Shaping a nanobody against an AbiEi family antitoxin domain

A tryptophan on a loop, flanked by leucine and proline, was the most distinctive residue of this binding site, which also held several acidic side chains. The target was a type IV toxin-antitoxin system AbiEi family antitoxin domain-containing protein from Corynebacterium belfantii, and the binder was a 113-residue nanobody.

Target sequence: MKSYEATEILSDLASQQWGLFTSAQAKDSGVDLPSLRRLEKRGVFTRVRHGVYASTTTVLSTELELKALWLSLQPNLMAAERISDPSLVADAVVSHTTAAEVWEIGDLWPDGIHFTVNRRRRSRQTDVQFHRADLADSDWVVHPASGLPITTVPRTILDLAQSGHEPDHLL

Starting binder: QVQLVESGGGLVQPGRSLRLSCAASGYGSGFFRRAWYRQAPGKQRELVASINSRGRAKYADSVKGRFTISRDNGKNTVYLQMNSLKPEDTAVYYCNVSYGRYWGQGTQVTVSS

The two are predicted to dock like this:
Amino acid sequence: MKSYEATEILSDLASQQWGLFTSAQAKDSGVDLPSLRRLEKRGVFTRVRHGVYASTTTVLSTELELKALWLSLQPNLMAAERISDPSLVADAVVSHTTAAEVWEIGDLWPDGIHFTVNRRRRSRQTDVQFHRADLADSDWVVHPASGLPITTVPRTILDLAQSGHEPDHLL
Amino acid sequence: QVQLVESGGGLVQPGRSLRLSCAASGYGSGFFRRAWYRQAPGKQRELVASINSRGRAKYADSVKGRFTISRDNGKNTVYLQMNSLKPEDTAVYYCNVSYGRYWGQGTQVTVSS
Repeated sequence: MKSYEATEILSDLASQQWGLFTSAQAKDSGVDLPSLRRLEKRGVFTRVRHGVYASTTTVLSTELELKALWLSLQPNLMAAERISDPSLVADAVVSHTTAAEVWEIGDLWPDGIHFTVNRRRRSRQTDVQFHRADLADSDWVVHPASGLPITTVPRTILDLAQSGHEPDHLL
Repeated sequence: QVQLVESGGGLVQPGRSLRLSCAASGYGSGFFRRAWYRQAPGKQRELVASINSRGRAKYADSVKGRFTISRDNGKNTVYLQMNSLKPEDTAVYYCNVSYGRYWGQGTQVTVSS
């Protein structure tokens, strides 16, 4: 496969997912890992998180890294597939202090990226924490600006209070 | 390529002030907190101050009332105004994004008579 053909395929994937794609999604679209690595070395794509890439023209940010981490939790599934199925959404929802940051609520010390998950997960990344819970559909929404599944404001406040945060810092 | 450039450090006498700046490029401004850390010789790096996109700040107890963090999202820059400096504030000061994934080279602050 020529590099311009691989670039076109990967750019199309990225356009559907905030400028992001996983190496698994690339492979499923016919772009093997050696081809992806060559494009990265040439500066066409950059790695945002392990196994997740963006076009070099995409502006890196903590929000983009949050999206990359979320994609990495189900790397074979496109974002639209996951968001359209509540049972797939409940597998990973932005929560706790990260949800507070996305909602721009609370006066909290930054302590990493938090997801609530419906099965046990461990992170090899020191800045990522998982909280195991079975969220009801009413406990989360798709955040209007970020497009990510996130615990509602009331659930976020409840989660933080249960984690020992002071009520004055939650308001 | 993410680049963070701290500036504004120096040698000052106790009781004086310094203003630190951290200009970021290749990393977007957003609703996530920006933060200043410091590391004194022989000590672990510690969080000094953080600020959210609305300008709400949180401070370590050791600097509360003396330091003020601010941000200019249009310039992608975070500031630390350090007043009433003490010898205990002597450290390399770092700004960071992404919860410690990207760091600047730091700027030295030395408070000594």

All structures and outcomes here were model predictions, untested by experiment. Numbering ran sequentially along each chain, not by an antibody scheme, and CDR1 to CDR3 denote the binder's variable loops. Each step was compared with the working design, the best one so far.

Step 1. The substitution was R to P at position 101, in CDR3. The arginine had formed a salt bridge with target E65, hydrogen-bonded to the V48 backbone and lain against R49 despite their like charges. All told, the variant was predicted to bind more weakly, and it was dropped. Proline only grazed E65, and binder S98 also lost its hydrogen bond to that glutamate. The arginine's polar contacts apparently outweighed any repulsion.

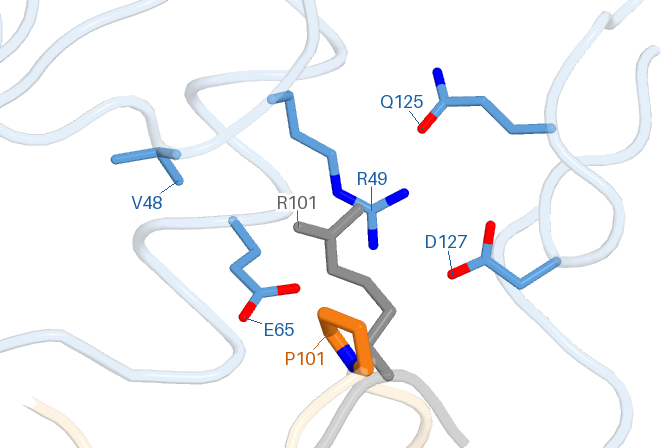
R101P near target V48, R49 and E65, with the old side chain gray, the new one orange and target residues blue. In every panel, a dashed line is a polar contact in that particular model; some don't hold up in repeat predictions, and the text doesn't count them.

Step 2. CDR1 received S to A at position 29 and F to K at position 31. The serine had made no lasting contact, while the phenylalanine had rested on target E63, V102 and E104. With both in place, the binder was predicted to bind better and became the working design. A29 stayed clear of the target, and K31 only brushed E101 and E104. Lysine may have suited these acidic surroundings better than an aromatic ring, but neither substitution was tried alone.

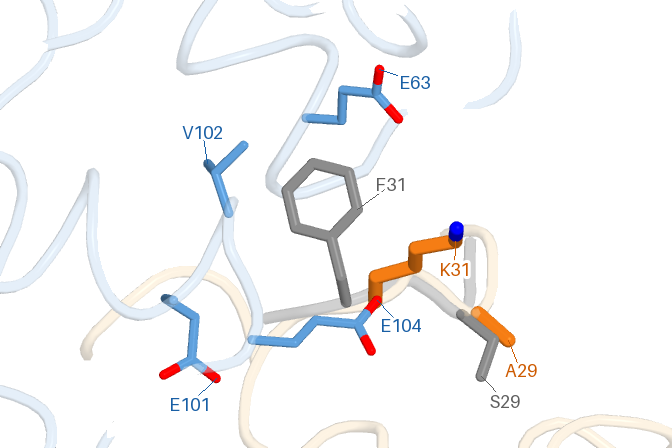
F31K and S29A with target E63, E101, V102 and E104.

Step 3. This step paired Y to F at position 27 with F to L at position 32, both in CDR1. Y27 had lain against target L60 and S61 and hydrogen-bonded to T62 and E65. F32 had nestled among target T62, E63, L66, E101 and V102. The pair was expected to weaken the complex greatly and was discarded. No reliable binding arrangement emerged. Losing the hydroxyl, the ring at 32 or both could have been responsible.

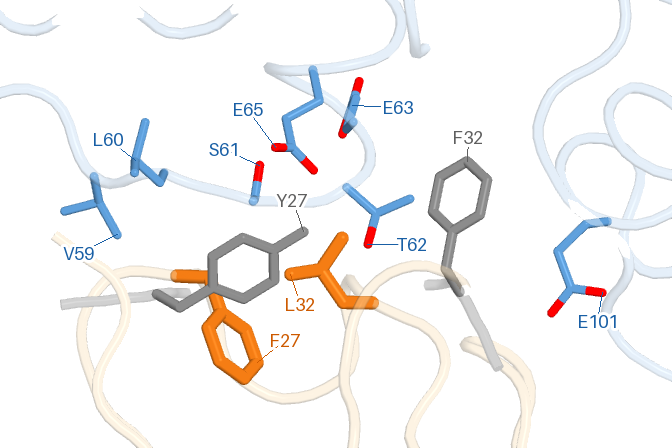
F32L and Y27F laid onto the earlier pose, near target L60, T62, E63, E65 and E101.

Step 4. Next came Y to L at position 59, in CDR2, where the tyrosine had only skimmed target W109. With this substitution, predicted affinity fell sharply, and the working design stood. The variant could not be placed on the target with confidence. So slight a contact did not explain the loss; perhaps the tyrosine supported the nanobody's own structure.

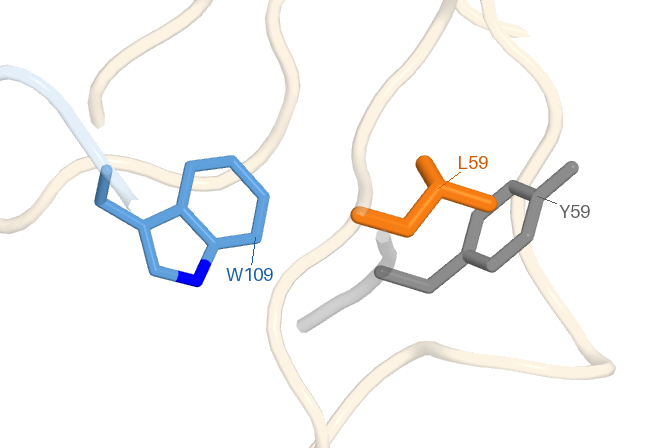
Y59L beside target W109.

Step 5. The substitutions were K to H at position 31, in CDR1, and K to V at position 58, in CDR2. K31 had brushed target E101 and E104, and K58 had leaned on W109. Overall, the variant was computed to bind far more weakly and was set aside. Its position on the target was uncertain. Removing two positive charges near an acidic surface was a possible cause.

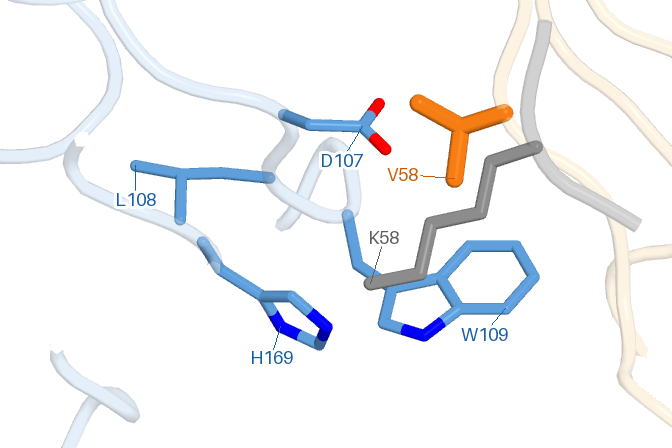
K58V with target D107, L108, W109 and H169.

Step 6. Y to N at position 27 was combined with Y to L at position 59. Y27 had engaged target L60, S61, T62 and E65, while Y59 had grazed W109. With these in place, the modelled binder bound much worse and was not kept. It found no dependable pose. Because the leucine had been damaging alone, this step said little about asparagine.

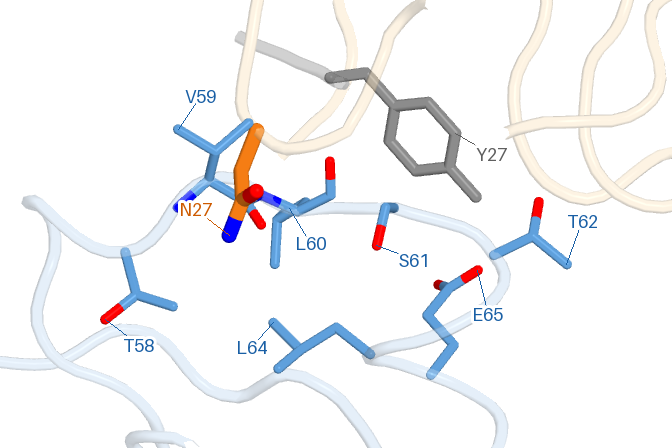
Y27N laid onto the earlier pose, near target L60, S61, T62 and E65.

Step 7. K to R at position 58 accompanied Y to Q at position 99, in CDR3. K58 had touched target W109, and Y99 had covered T62, P110, G112 and I113. The combination was expected to weaken the complex severely and was rejected. No convincing arrangement was found. Since arginine preserved the charge, the missing aromatic ring was a reasonable suspect, though its effect was not isolated.

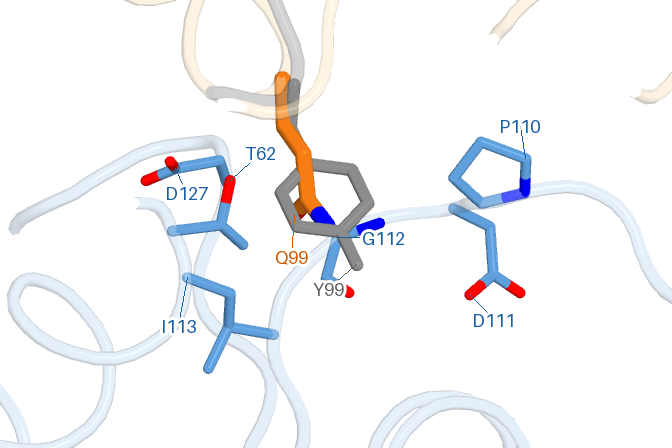
Y99Q among target T62, P110, G112 and I113.

Step 8. This step made G to N at position 28, in CDR1, and N to R at position 52, in CDR2. G28 had shared a backbone hydrogen bond with target L60, and N52 had scarcely reached G106. With the pair, predicted affinity rose, and both were carried forward. N28 kept the backbone bond, while R52 lay against target E104 and hydrogen-bonded to its backbone. Binder K31 gained packing and a hydrogen bond with target V102, and binder Y27 settled against E65. A long, positive side chain plausibly suited the acidic loop, although either substitution could have contributed.

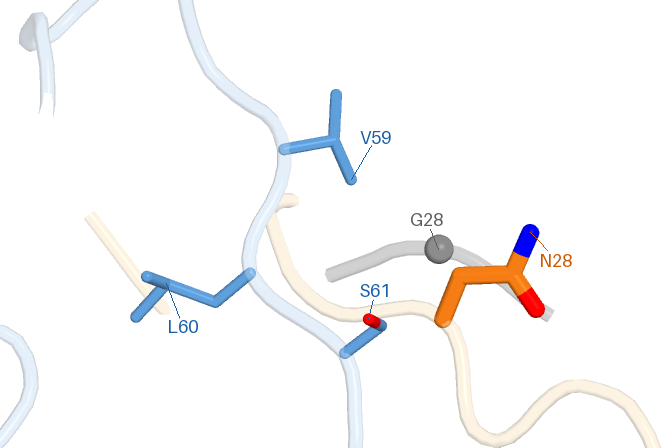
G28N alongside target V59, L60 and S61.

Step 9. The substitution was F to G at position 32, whose ring had sat among target T62, E63, L66, E101 and V102. All told, the variant was predicted to bind far more weakly, so phenylalanine stayed. Glycine only grazed T62, and binder K31 lost its hold on V102. New CDR2 contacts, including a salt bridge from R52 to target E101, apparently could not replace the ring's packing.

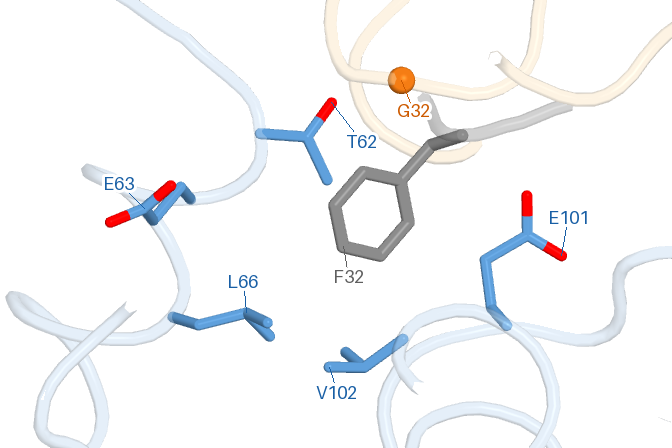
F32G facing target T62, E63, L66, E101 and V102.

Step 10. CDR2 received S to P at position 50 and Y to R at position 59. Both old residues had touched target W109, the tyrosine only faintly. With these in place, the binder was computed to bind much worse and was discarded. P50 still met W109, but R59 made no lasting contact and the pose shifted. Binder V48, F67 and I69 now met the tryptophan while binder L47 left it, and R52 lost its hydrogen bond to target E104. This suggested a disturbed binding face, as might also have happened when Y59 was replaced alone.

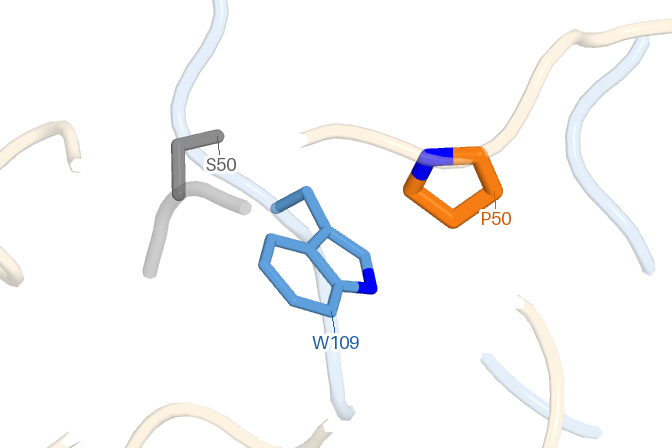
S50P beside target W109, with the old binder laid onto the new pose.

Step 11. Next came R to P at position 33, in CDR1. The arginine had contacted target E101, L108 and P110, hydrogen-bonding to E101 through its own backbone and also to the backbones of G106 and L108. The substitution was expected to strengthen the complex and joined the working design. Proline gave up those bonds but stayed against E101 and P110. Binder R56 now bonded to the target's G106 backbone, while binder K58 reached D107 and Y99 packed against E101. Proline may have stiffened CDR1 while letting its neighbours settle closer.

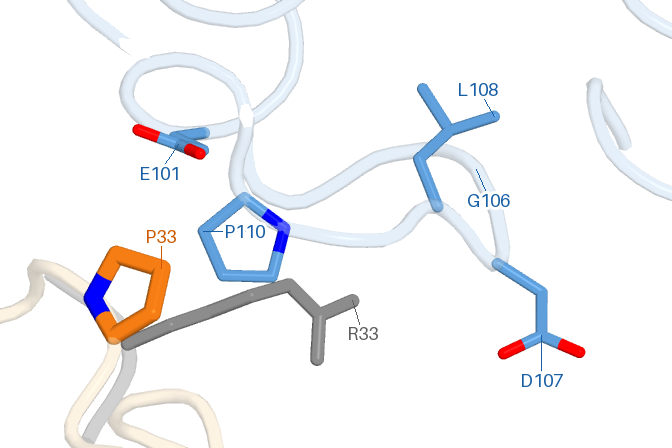
R33P with target E101, G106, D107, L108 and P110.

Step 12. Y to F at position 27 was paired with S to T at position 50. Y27 had rested on target L60, S61 and E65 and hydrogen-bonded to T62 and E65; S50 had touched W109 and P110. With the pair, modelled affinity fell steeply, and neither was kept. The binder had no trustworthy placement. As in step 3, the lost tyrosine hydroxyl was a candidate cause, but threonine's extra methyl might also have crowded the interface.

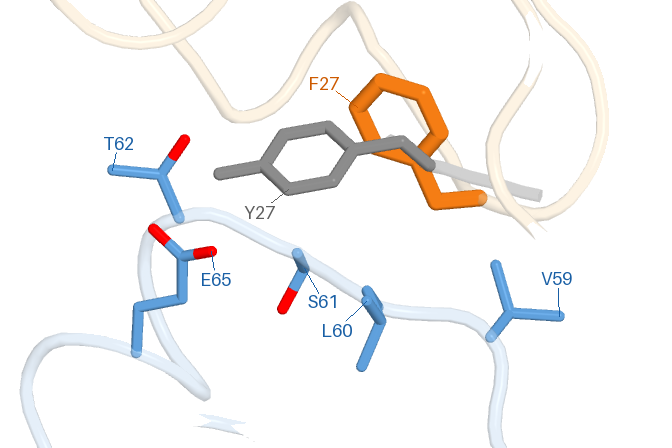
Y27F laid onto the earlier pose, near target L60, S61, T62 and E65.

Step 13. The substitutions were A to T at position 29 and R to Y at position 52. A29 had skimmed target T62, while R52 had lain against E104 and by now bonded to the I105 and G106 backbones. Overall, the variant was predicted to bind far more weakly and was dropped. T29 still skimmed T62, but Y52 only brushed target G106 and L108. Losing the arginine's contacts seemed the likelier cause, though threonine could not be excluded.

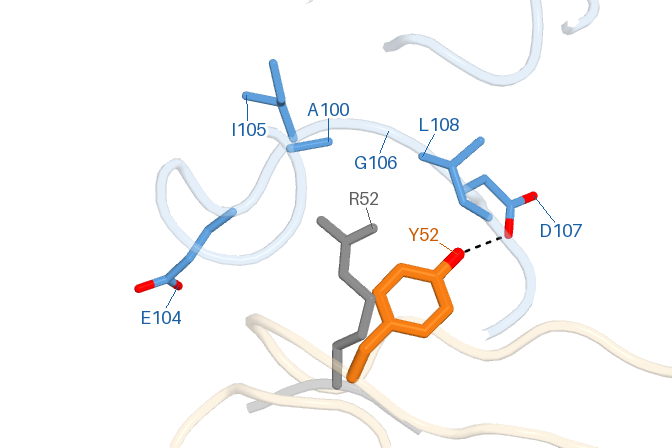
R52Y near target E104, I105, G106 and L108.

Step 14. This step made G to F at position 26, in CDR1, where glycine had shared a backbone hydrogen bond with target L60. With phenylalanine in place, the binder was computed to bind much worse, and glycine stayed. No credible pose emerged. The loop may have needed a backbone shape that glycine adopts most easily.

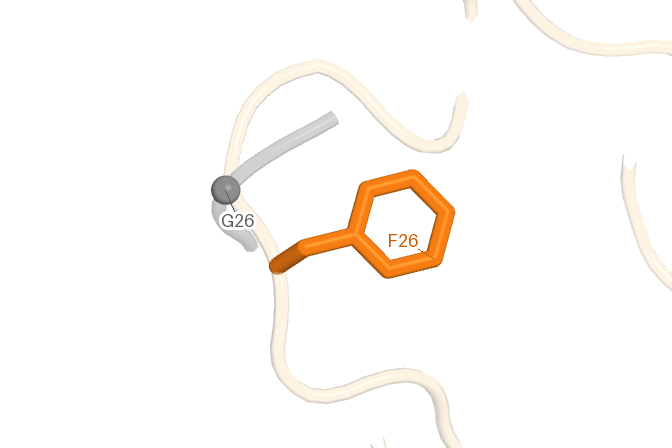
G26F, with no target residue near enough to be drawn.

Step 15. The substitution was F to L at position 32, this time alone. The ring had contacted target T62, E63, L66, E101 and V102. Leucine was expected to weaken the complex greatly and was rejected. The variant could not be positioned reliably. Together with step 9, this suggested that the site needed the ring's size and flat shape, beyond simple hydrophobicity.

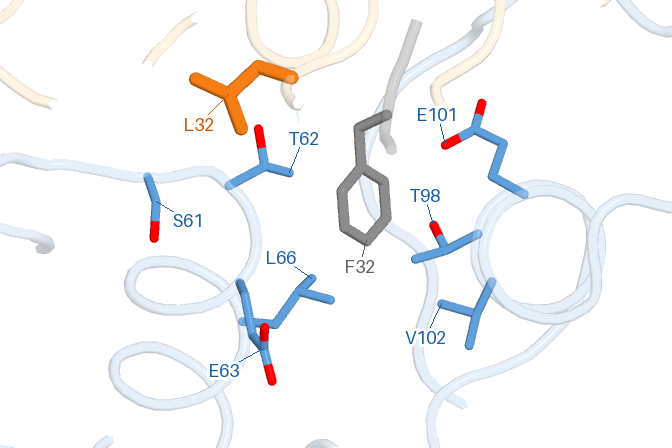
F32L laid onto the earlier pose, among target T62, E63, L66, E101 and V102.

The best design was that of step 11, carrying G28N, S29A, F31K, R33P and N52R. It was predicted to bind far better than the starting binder, with a confidently modelled interface.

Final binder: QVQLVESGGGLVQPGRSLRLSCAASGYNAGKFPRAWYRQAPGKQRELVASIRSRGRAKYADSVKGRFTISRDNGKNTVYLQMNSLKPEDTAVYYCNVSYGRYWGQGTQVTVSS

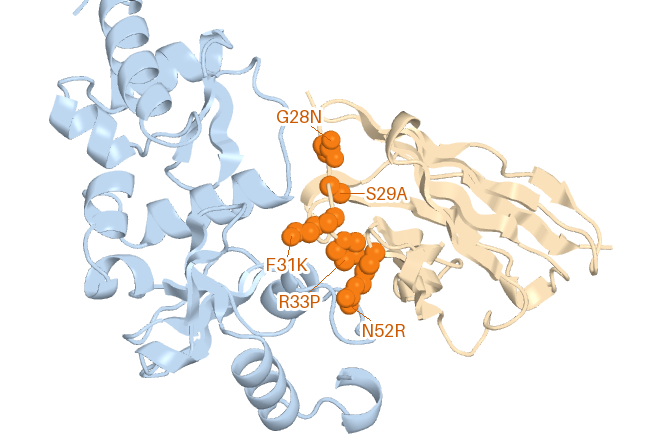
The final complex, with the target pale blue, the binder pale orange and side chains that differ from the start as orange spheres.

The predictions favored a binder whose CDR1 followed the target from L60 to L66, with backbone hydrogen bonds from G26 and residue 28, a tyrosine at 27 bonding to T62 and E65, and a phenylalanine at 32 against the helical residues. They preferred proline to arginine at binder position 33. Along the acidic stretch leading to target W109, they favored positive side chains at binder positions 31, 52 and 58, though that evidence came from paired substitutions. In CDR3 they favored R101 beside target E65 and, less certainly, an aromatic Y99 over target P110 and I113. They argued against shrinking binder F32, putting bulk at 26, placing proline at 101 or replacing Y59, however slight its contact, and every variant lacking Y27 also fared badly.